The starting design is a nanobody of 126 residues, set against a DUF7718 domain-containing protein from Anaerolineae. Every structure and binding outcome described here comes from computer prediction, not from measurement.

Target sequence: MAQLNAPEDKVCKTLAQETAFEVSLDLGVMMRVRFVRQRNRIISFVVQLECLIDNNWYPIIRYDTAHQFAHYDILRPDGTQDKRPMSVTDFNEALTYAQQDIKANFRYYRTRFEGWLNE

Starting nanobody: QVQLVESGGGLVQAGDSLRLSCAASGRTSSLYAVAWFRQAPGKEREFVAAITLSGGYLYYADSVRGRFTISKDNAKNTVNLRMNSLKSEDTAIYYCAATTSSDDLAIPLPDGLDYWGQGTQVTVSS

The predicted pose of the binder on its target:
């Protein structure tokens, strides 16, 4: 007999759970959030600012945990992107920071992107 | 403490609309956010929508975006969920929940909410 029931708390807490939602920040401004949580820890996330510009939705900046590190991508209209590390390494804190940064700065990010569109 | 009471559930047909209300009573001045969750039989409780009471930011799960609208009625001290274009997949018990924590990470997580209502059944027949 090799089968033993795992403690109920450990079985429930080891299941990875994905949460995905959007936040309307302003007319034509949206933040999309997706994260995976396990044992009260964030193990991965994506937070992306999207804006409606000239009848087109564009991704503007994306925070994520690809490649095992929290980083953000500055997205350009031509599809290229500049990758930057985040100074915050804890994923729970990084996910909070990403949302706070976008909520505080989406107007600046949008204006910068619009400048690139006219180049 | 805070008590939450949901109302407005019922049996409707696919394509119909329904409006749920969450009435809060007690020491409600400490609440930071109010959220709606739902649970279908045999499934986990799932985030639906939320509103922060001070900043007014609106949160929507991807599954309901464009169909559901959350709003606050300050005169009635209620948070309402208007559900349009209902589908059979929307059949569930809908729960109102609230938190005093200003941690926005907690809003879409069931274990991040401090107060829960008893739930109201929504059944969408095809």
């Amino acid at each position: 007999m090799a089968q033993l029931n795992a403690p109920e708390d450990k079985v429930c807490k080891t299941l990875a759970q994905e949460t995905a939602f959007e936040v309307s920040l302003d007319l034509g401004v949206m933040m999309r959030v997706r994260f995976v949580r396990q044992r009260n820890r964030i193990i991965s996330f994506v937070v992306q600012l999207e804006c409606l510009i000239d009848n087109n939705w564009y991704p503007i900046i994306r925070y994520d945990t690809a490649h095992q590190f929290a980083h953000y991508d500055i997205l350009r209209p031509d599809g290229t992107q500049d990758k930057r590390p985040m100074s915050v390494t804890d994923f729970n804190e990084a996910l909070t920071y990403a949302q706070q940064d976008i909520k505080a700065n989406f107007r600046y990010y949008r204006t910068r992107f619009e400048g690139w569109l006219n180049e | 403490q805070v008590q939450l009471v949901e109302s407005g559930g019922g049996l409707v047909q696919a394509g119909d609309s329904l409006r749920l209300s969450c009435a809060a009573s007690g020491r409600t001045s400490s609440l930071y956010a109010v959220a709606w969750f739902r649970q279908a039989p045999g499934k986990e409780r799932e985030f639906v929508a939320a509103i922060t009471l001070s900043g007014g930011y609106l949160y929507y799960a991807d599954s309901v975006r464009g169909r559901f609208t959350i709003s606050k009625d300050n005169a009635k001290n209620t948070v309402n969920l208007r559900m349009n274009s209902l589908k059979s997949e929307d059949t569930a018990i809908y729960y109102c929940a609230a938190t005093t924590s200003s941690d926005d990470l907690a809003i879409p997580l069931p274990d991040g909410l401090d107060y829960w209502g008893q739930g109201t059944q929504v059944t969408v027949s095809s």

Residues are numbered sequentially along each chain, without an antibody numbering scheme. The nanobody lies along a target strand, with its Leu58, Tyr60 and Asp62 making backbone hydrogen bonds to the target's Ser24, Glu22 and Ala20. From the framework, Phe47 rests on the target's Phe21 and Arg65 forms a salt bridge with its Glu22. CDR2 and CDR3 reach across the neighbouring strands and helical surface.

Q: In the first step, the binder's Tyr59 (CDR2) lies against the target's Phe21 and Val23 and hydrogen-bonds to its Lys103. The binder's Leu109 (CDR3) rests on the target's Phe35 and Arg37. Is Y59D/L109I predicted to strengthen or weaken the complex?

A: It is predicted to weaken it greatly, so the starting sequence remains the working design. The variant finds no reliable docking position. Replacing an aromatic ring with a short, charged side chain beside hydrophobic residues is a plausible cause, but the two mutations cannot be separated here.

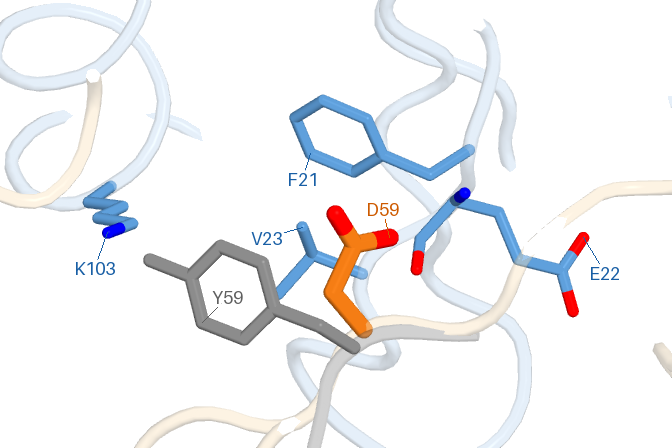
Y59D overlaid on the earlier pose near target Phe21, Val23 and Lys103, with the old side chain gray, the new one orange and target residues blue. These views use one predicted model apiece and draw its polar contacts as dashes; the text counts only contacts that most of the models share.

Q: Neither Ala33 in the binder's CDR1 nor Gly55 in its CDR2 touches the target consistently. Would you expect A33S/G55D to destabilise the complex?

A: No, the complex is predicted to be stabilised, and both mutations enter the working design. Ser33 and Asp55 make no lasting target contacts either, so contacts do not explain the gain, and neither mutation can be credited alone.

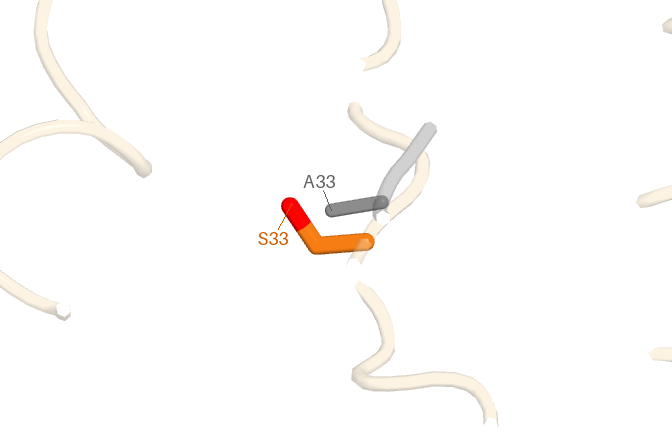
A33S, with no target residue near enough to draw.

Q: The binder's Leu113, in CDR3, has no regular contact with the target. How would the predicted affinity of an L113Q version compare with that of the working design?

A: It is predicted to be higher, and L113Q is carried forward. Gln113 also makes no steady contact. Any benefit is presumably indirect, perhaps through the way a polar side chain lets CDR3 settle.

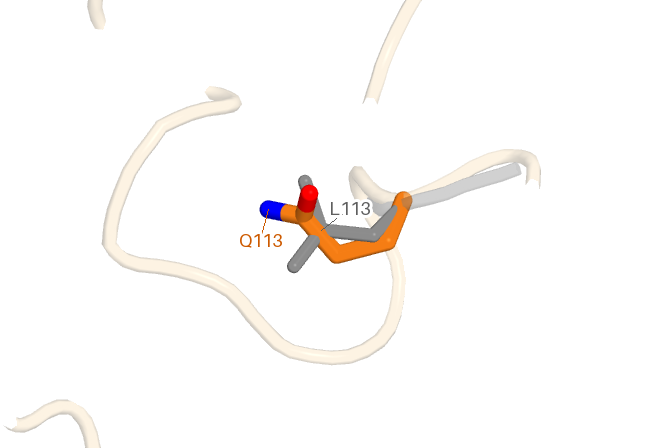
L113Q, with no target residue within drawing range.

Q: The binder's Tyr59 touches the target's Phe21, Val23 and Lys103. For Y59L, in which direction does predicted binding move?

A: Sharply downward, and the mutation is dropped. No dependable binding arrangement emerges. Leucine is hydrophobic but lacks the flat ring and the hydroxyl, which suggests that hydrophobicity alone is not enough here.

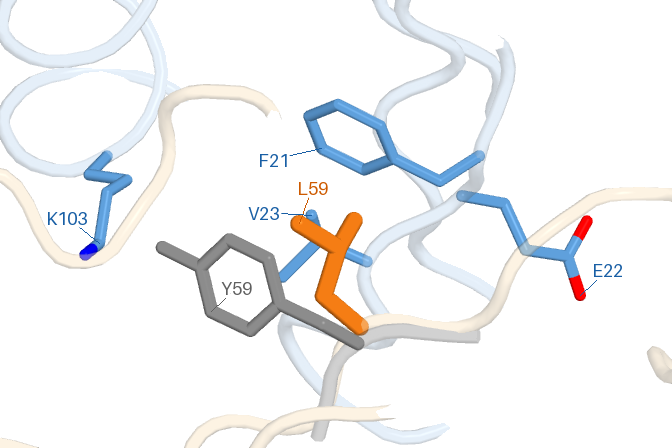
Y59L overlaid on the earlier pose, beside target Phe21, Val23 and Lys103.

Q: In the binder's CDR3, Asp104 forms a salt bridge with the target's Lys103, and Asp111 forms one with its Arg37. Is the nanobody predicted to be a worse binder after D104H/D111Y?

A: Yes, far worse, and both aspartates stay. The variant cannot be placed on the target with confidence. Removing two negative charges that face positive ones probably explains this, though the share of each is unknown.

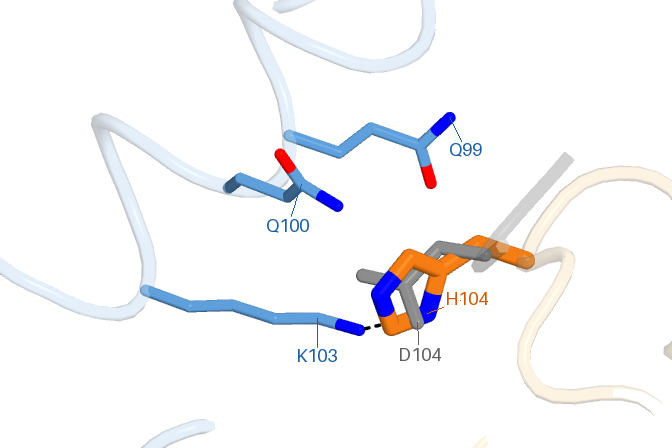
D104H near target Gln99, Gln100 and Lys103.

Q: The binder's Leu58 (CDR2) bonds through its backbone to the target's Ser24, next to where the binder's Tyr59 meets Phe21, Val23 and Lys103. Does L58T/Y59L strengthen or weaken the modelled complex?

A: It weakens it severely and is set aside. No convincing pose is found. Y59L does this by itself, so the step shows only that threonine at 58 does not compensate.

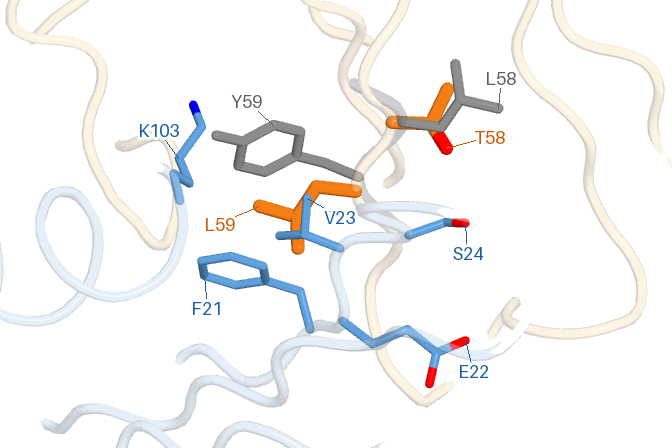
L58T/Y59L overlaid on the earlier pose, with target Phe21 through Ser24 and Lys103.

Q: The same binder pair, Leu58 at the target's Ser24 and Tyr59 at its Phe21, Val23 and Lys103, now becomes threonine and glycine. Would you expect L58T/Y59G to destabilise the complex?

A: Yes, strong destabilisation is predicted, and the working design stands. The docking is again uncertain. Glycine removes all side-chain packing at 59 and may loosen the strand, while threonine's part remains unresolved.

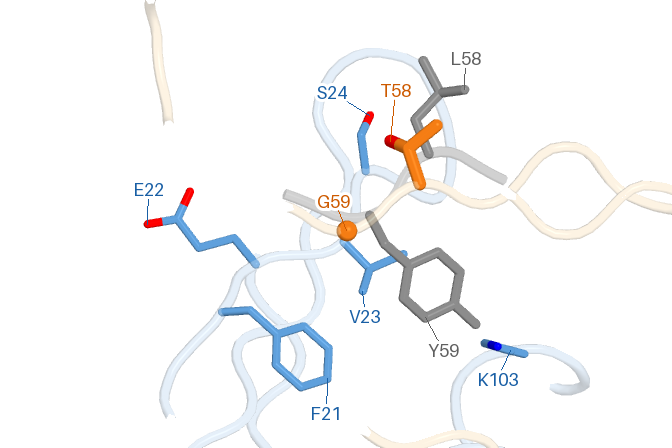
L58T/Y59G beside target Phe21 through Ser24 and Lys103.

Q: Imagine that the only change is Y59Q, replacing the binder tyrosine that covers the target's Phe21 and Val23 and bonds to its Lys103. How would predicted affinity compare?

A: It is much lower, so Tyr59 stays. The variant has no trustworthy pose. Glutamine can form hydrogen bonds and leucine can pack, yet neither substitutes, suggesting that the site favors tyrosine's combination of ring, reach and polar tip.

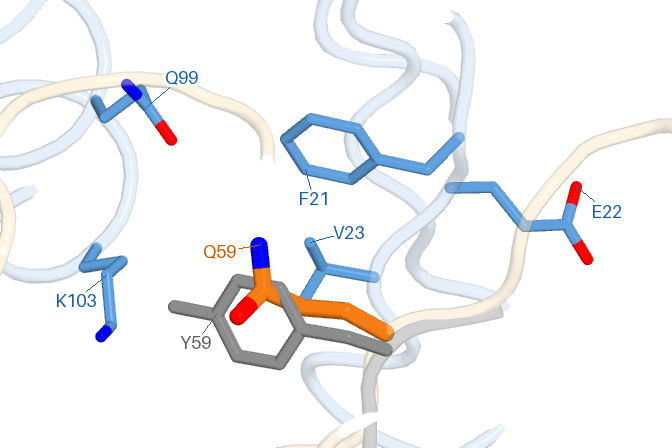
Y59Q overlaid on the earlier pose, near target Phe21, Val23, Gln99 and Lys103.

Q: The binder's Tyr57 (CDR2) leans on the target's Leu25 and Lys103. In the working design, the binder's Asp103 (CDR3) hydrogen-bonds to the target's Thr96. Which way does predicted binding go with Y57Q/D103G?

A: Steeply down, and neither mutation is kept. Gln57 touches the target's Val23 instead of the former partners, and Gly103 makes no lasting contact. Either the lost ring packing or the lost hydrogen bond could contribute.

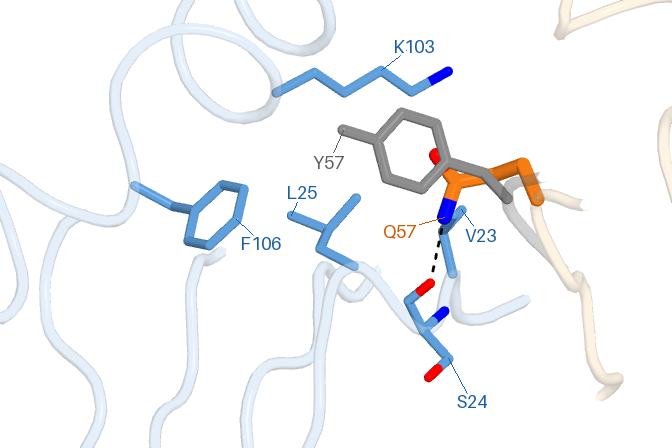
Y57Q among target Val23, Leu25, Lys103 and Phe106.

Q: The binder's Leu109 sits against the target's Phe35 and Arg37. Is the nanobody expected to bind worse after L109E?

A: Yes, predicted binding is worse, and leucine is retained. Glu109 gains a salt bridge with Arg37 but gives up the packing. Elsewhere, the binder's Asp111 loses its own bridge to Arg37, its Leu105 leaves Phe35, and its Asp103 loses the bond to Thr96. The new charge seems to compete with an existing one and unsettle CDR3.

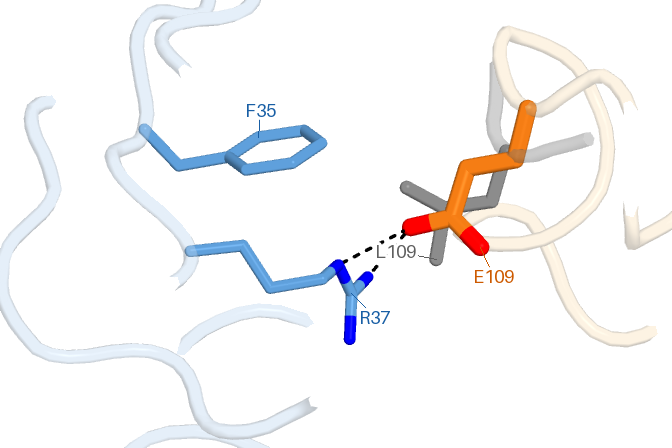
L109E beside target Phe35 and Arg37.

Q: The binder's Leu58 pairs with the backbone of the target's Ser24, and its Leu109 contacts Phe35 and Arg37. Is L58T/L109K predicted to strengthen or weaken the complex?

A: It weakens the modelled complex greatly and is discarded. No well-defined pose results. Lysine would bring a positive charge next to Arg37, a likely source of repulsion, although L58T may also contribute.

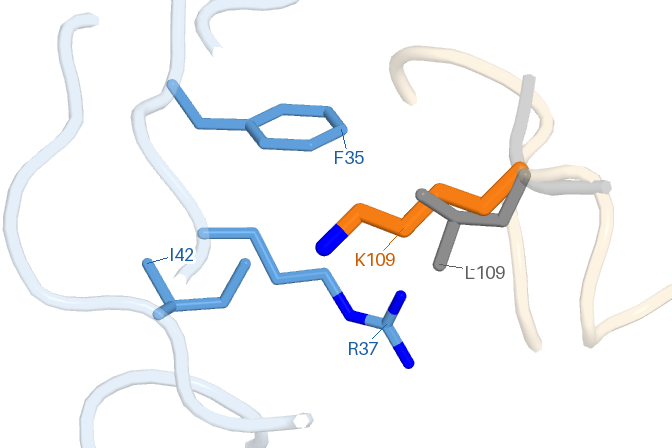
L109K overlaid on the earlier pose, near target Phe35, Arg37 and Ile42.

Q: The ring of the binder's Tyr57 rests on the target's Leu25 and Lys103. Would you expect Y57E to destabilise the complex?

A: Yes, the predicted loss is large, and Tyr57 stays. Glu57 still lies against Lys103 and adds a salt bridge to it, but no longer touches Leu25. The binder's Asp62 gains a bridge to the target's Arg32, while its Asp103 loses the bond to Thr96. Both replacements of Tyr57 give up Leu25, suggesting that the ring's packing matters more than added charge pairs.

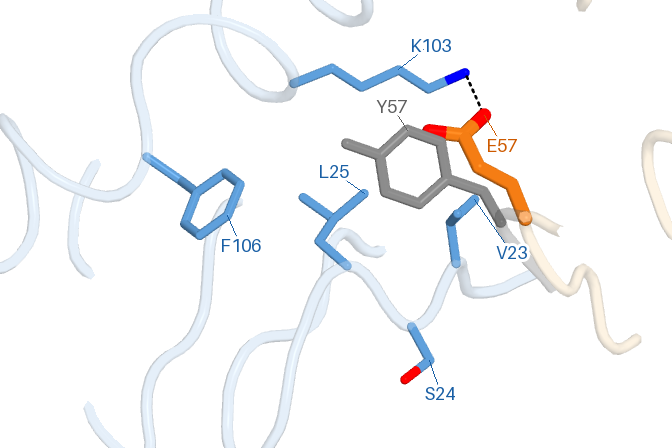
Y57E among target Val23, Leu25, Lys103 and Phe106.

Q: Suppose the binder's Leu109, in contact with the target's Phe35 and Arg37, is shortened by L109V. How would predicted affinity compare with that of the working design?

A: It is lower, so the mutation is not adopted. Val109 keeps both partners and the binder's Asp104 gains contact with the target's Gln99, but the binder's Leu105 comes off the target's Leu95. The shorter side chain may shift how the whole loop sits.

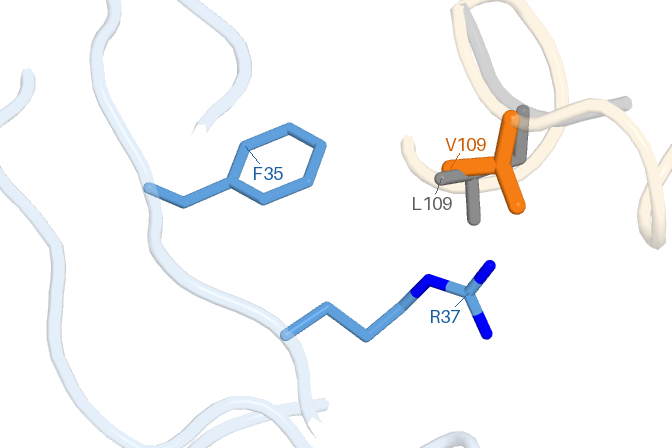
L109V beside target Phe35 and Arg37.

Q: The binder's Tyr59 engages the target's Phe21, Val23 and Lys103, while its Ser102 (CDR3) has no consistent partner. In which direction does Y59L/S102L move predicted binding?

A: Far downward, leaving the working design unchanged. The variant has no reliable placement, as with Y59L alone. S102L does not rescue it, and its own effect is unknown.

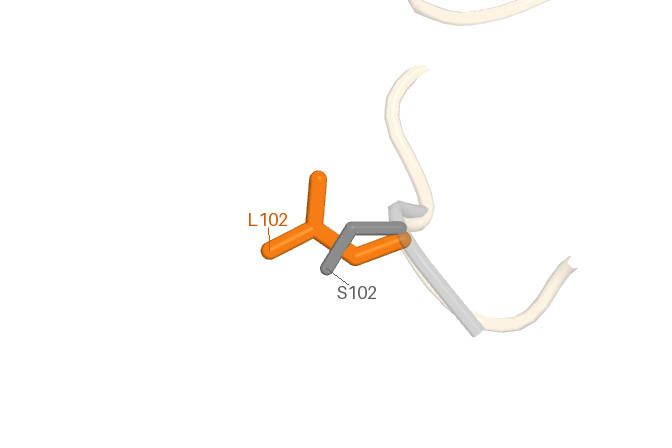
S102L overlaid on the earlier pose, with no target residue near enough to draw.

Q: The binder's Leu58 meets the target through a backbone hydrogen bond to Ser24. Is the nanobody predicted to bind worse after L58I?

A: Yes, it is predicted to bind worse, and Leu58 remains. Ile58 preserves the hydrogen bond, so the contacts do not account for the decline. Branching close to the backbone might disturb packing within the nanobody.

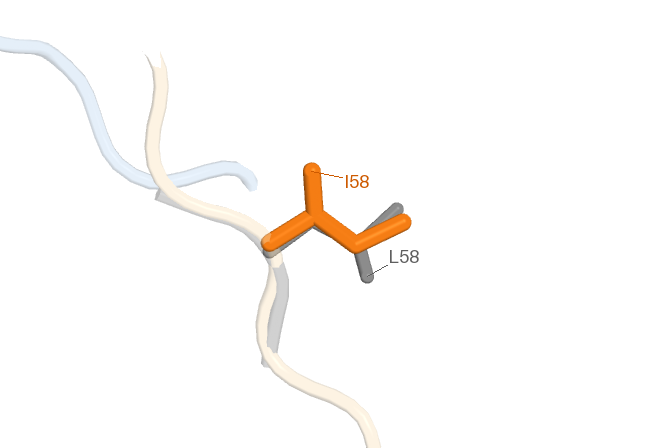
L58I, with no target residue within drawing range.

Q: The binder's Leu109 lies on the target's Phe35 and Arg37, and its Asp111 forms a salt bridge with that arginine. Does L109Q/D111Q strengthen or weaken the predicted complex?

A: It weakens it greatly and is not kept. Gln109 only hydrogen-bonds to Arg37, and Gln111 has no steady partner. The binder's Phe47, Asp62 and Asp103 lose, respectively, packing on the target's Phe21, the backbone bond to Ala20 and the bond to Thr96. Its Asp62 also approaches the like-charged Glu22, and its Arg65 touches the target's Met30. Losing packing and charge pairing together appears to shift the whole nanobody.

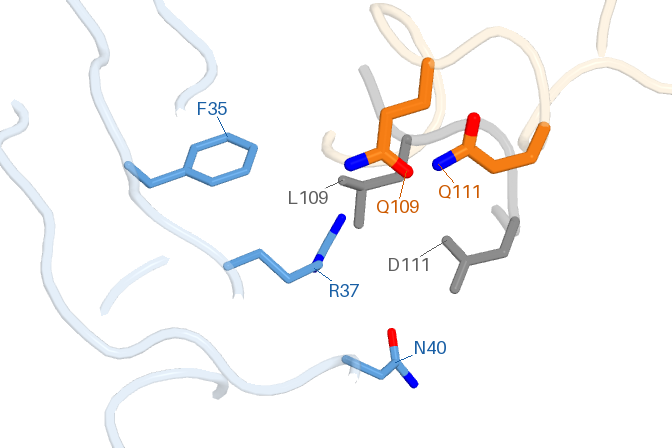
L109Q/D111Q near target Phe35, Arg37 and Asn40.

The best design overall carries A33S/G55D/L113Q. It has a confidently modelled interface and is predicted to bind far better than the start. None of its mutated residues touches the target steadily, but it has two contacts that the start lacks: binder Asp103 with target Thr96, and binder Leu105 with target Phe35.

Final nanobody: QVQLVESGGGLVQAGDSLRLSCAASGRTSSLYSVAWFRQAPGKEREFVAAITLSDGYLYYADSVRGRFTISKDNAKNTVNLRMNSLKSEDTAIYYCAATTSSDDLAIPLPDGQDYWGQGTQVTVSS

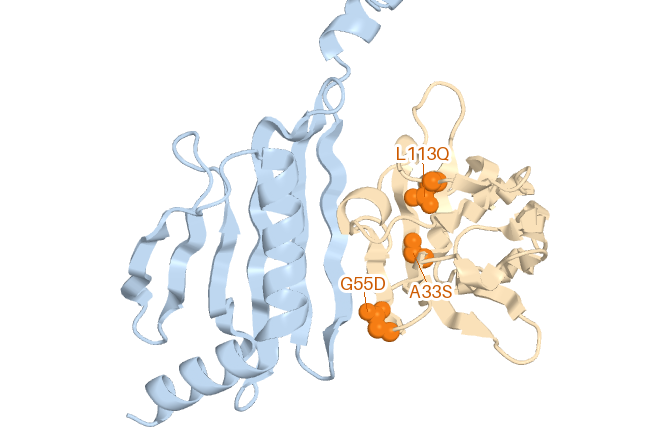
The final complex, with the target pale blue, the binder pale orange and side chains that differ from the start as orange spheres.

For this target, the predictions favor a binder that pairs its backbone with the target's Ala20, Glu22 and Ser24 and covers the hydrophobic surface alongside. They favor tyrosine at binder position 59, spanning the target's Phe21, Val23 and Lys103, and tyrosine at 57, reaching Leu25. Leucine is preferred at 58, and at 109, where it meets the target's Phe35 and Arg37. The binder's Phe47, Leu105 and Pro108 complete the packing, though they are never varied. Its aspartates at 103, 104 and 111, facing the target's Thr96, Lys103 and Arg37, appear worth keeping, although each is changed only alongside another mutation.

The predictions argue against replacing either tyrosine with a smaller side chain, trading hydrophobic packing for a new salt bridge, or placing a charge at 109. Even conservative swaps of the leucines at 58 and 109 lower predicted binding. The only gains come from polar substitutions at binder positions outside the direct contacts.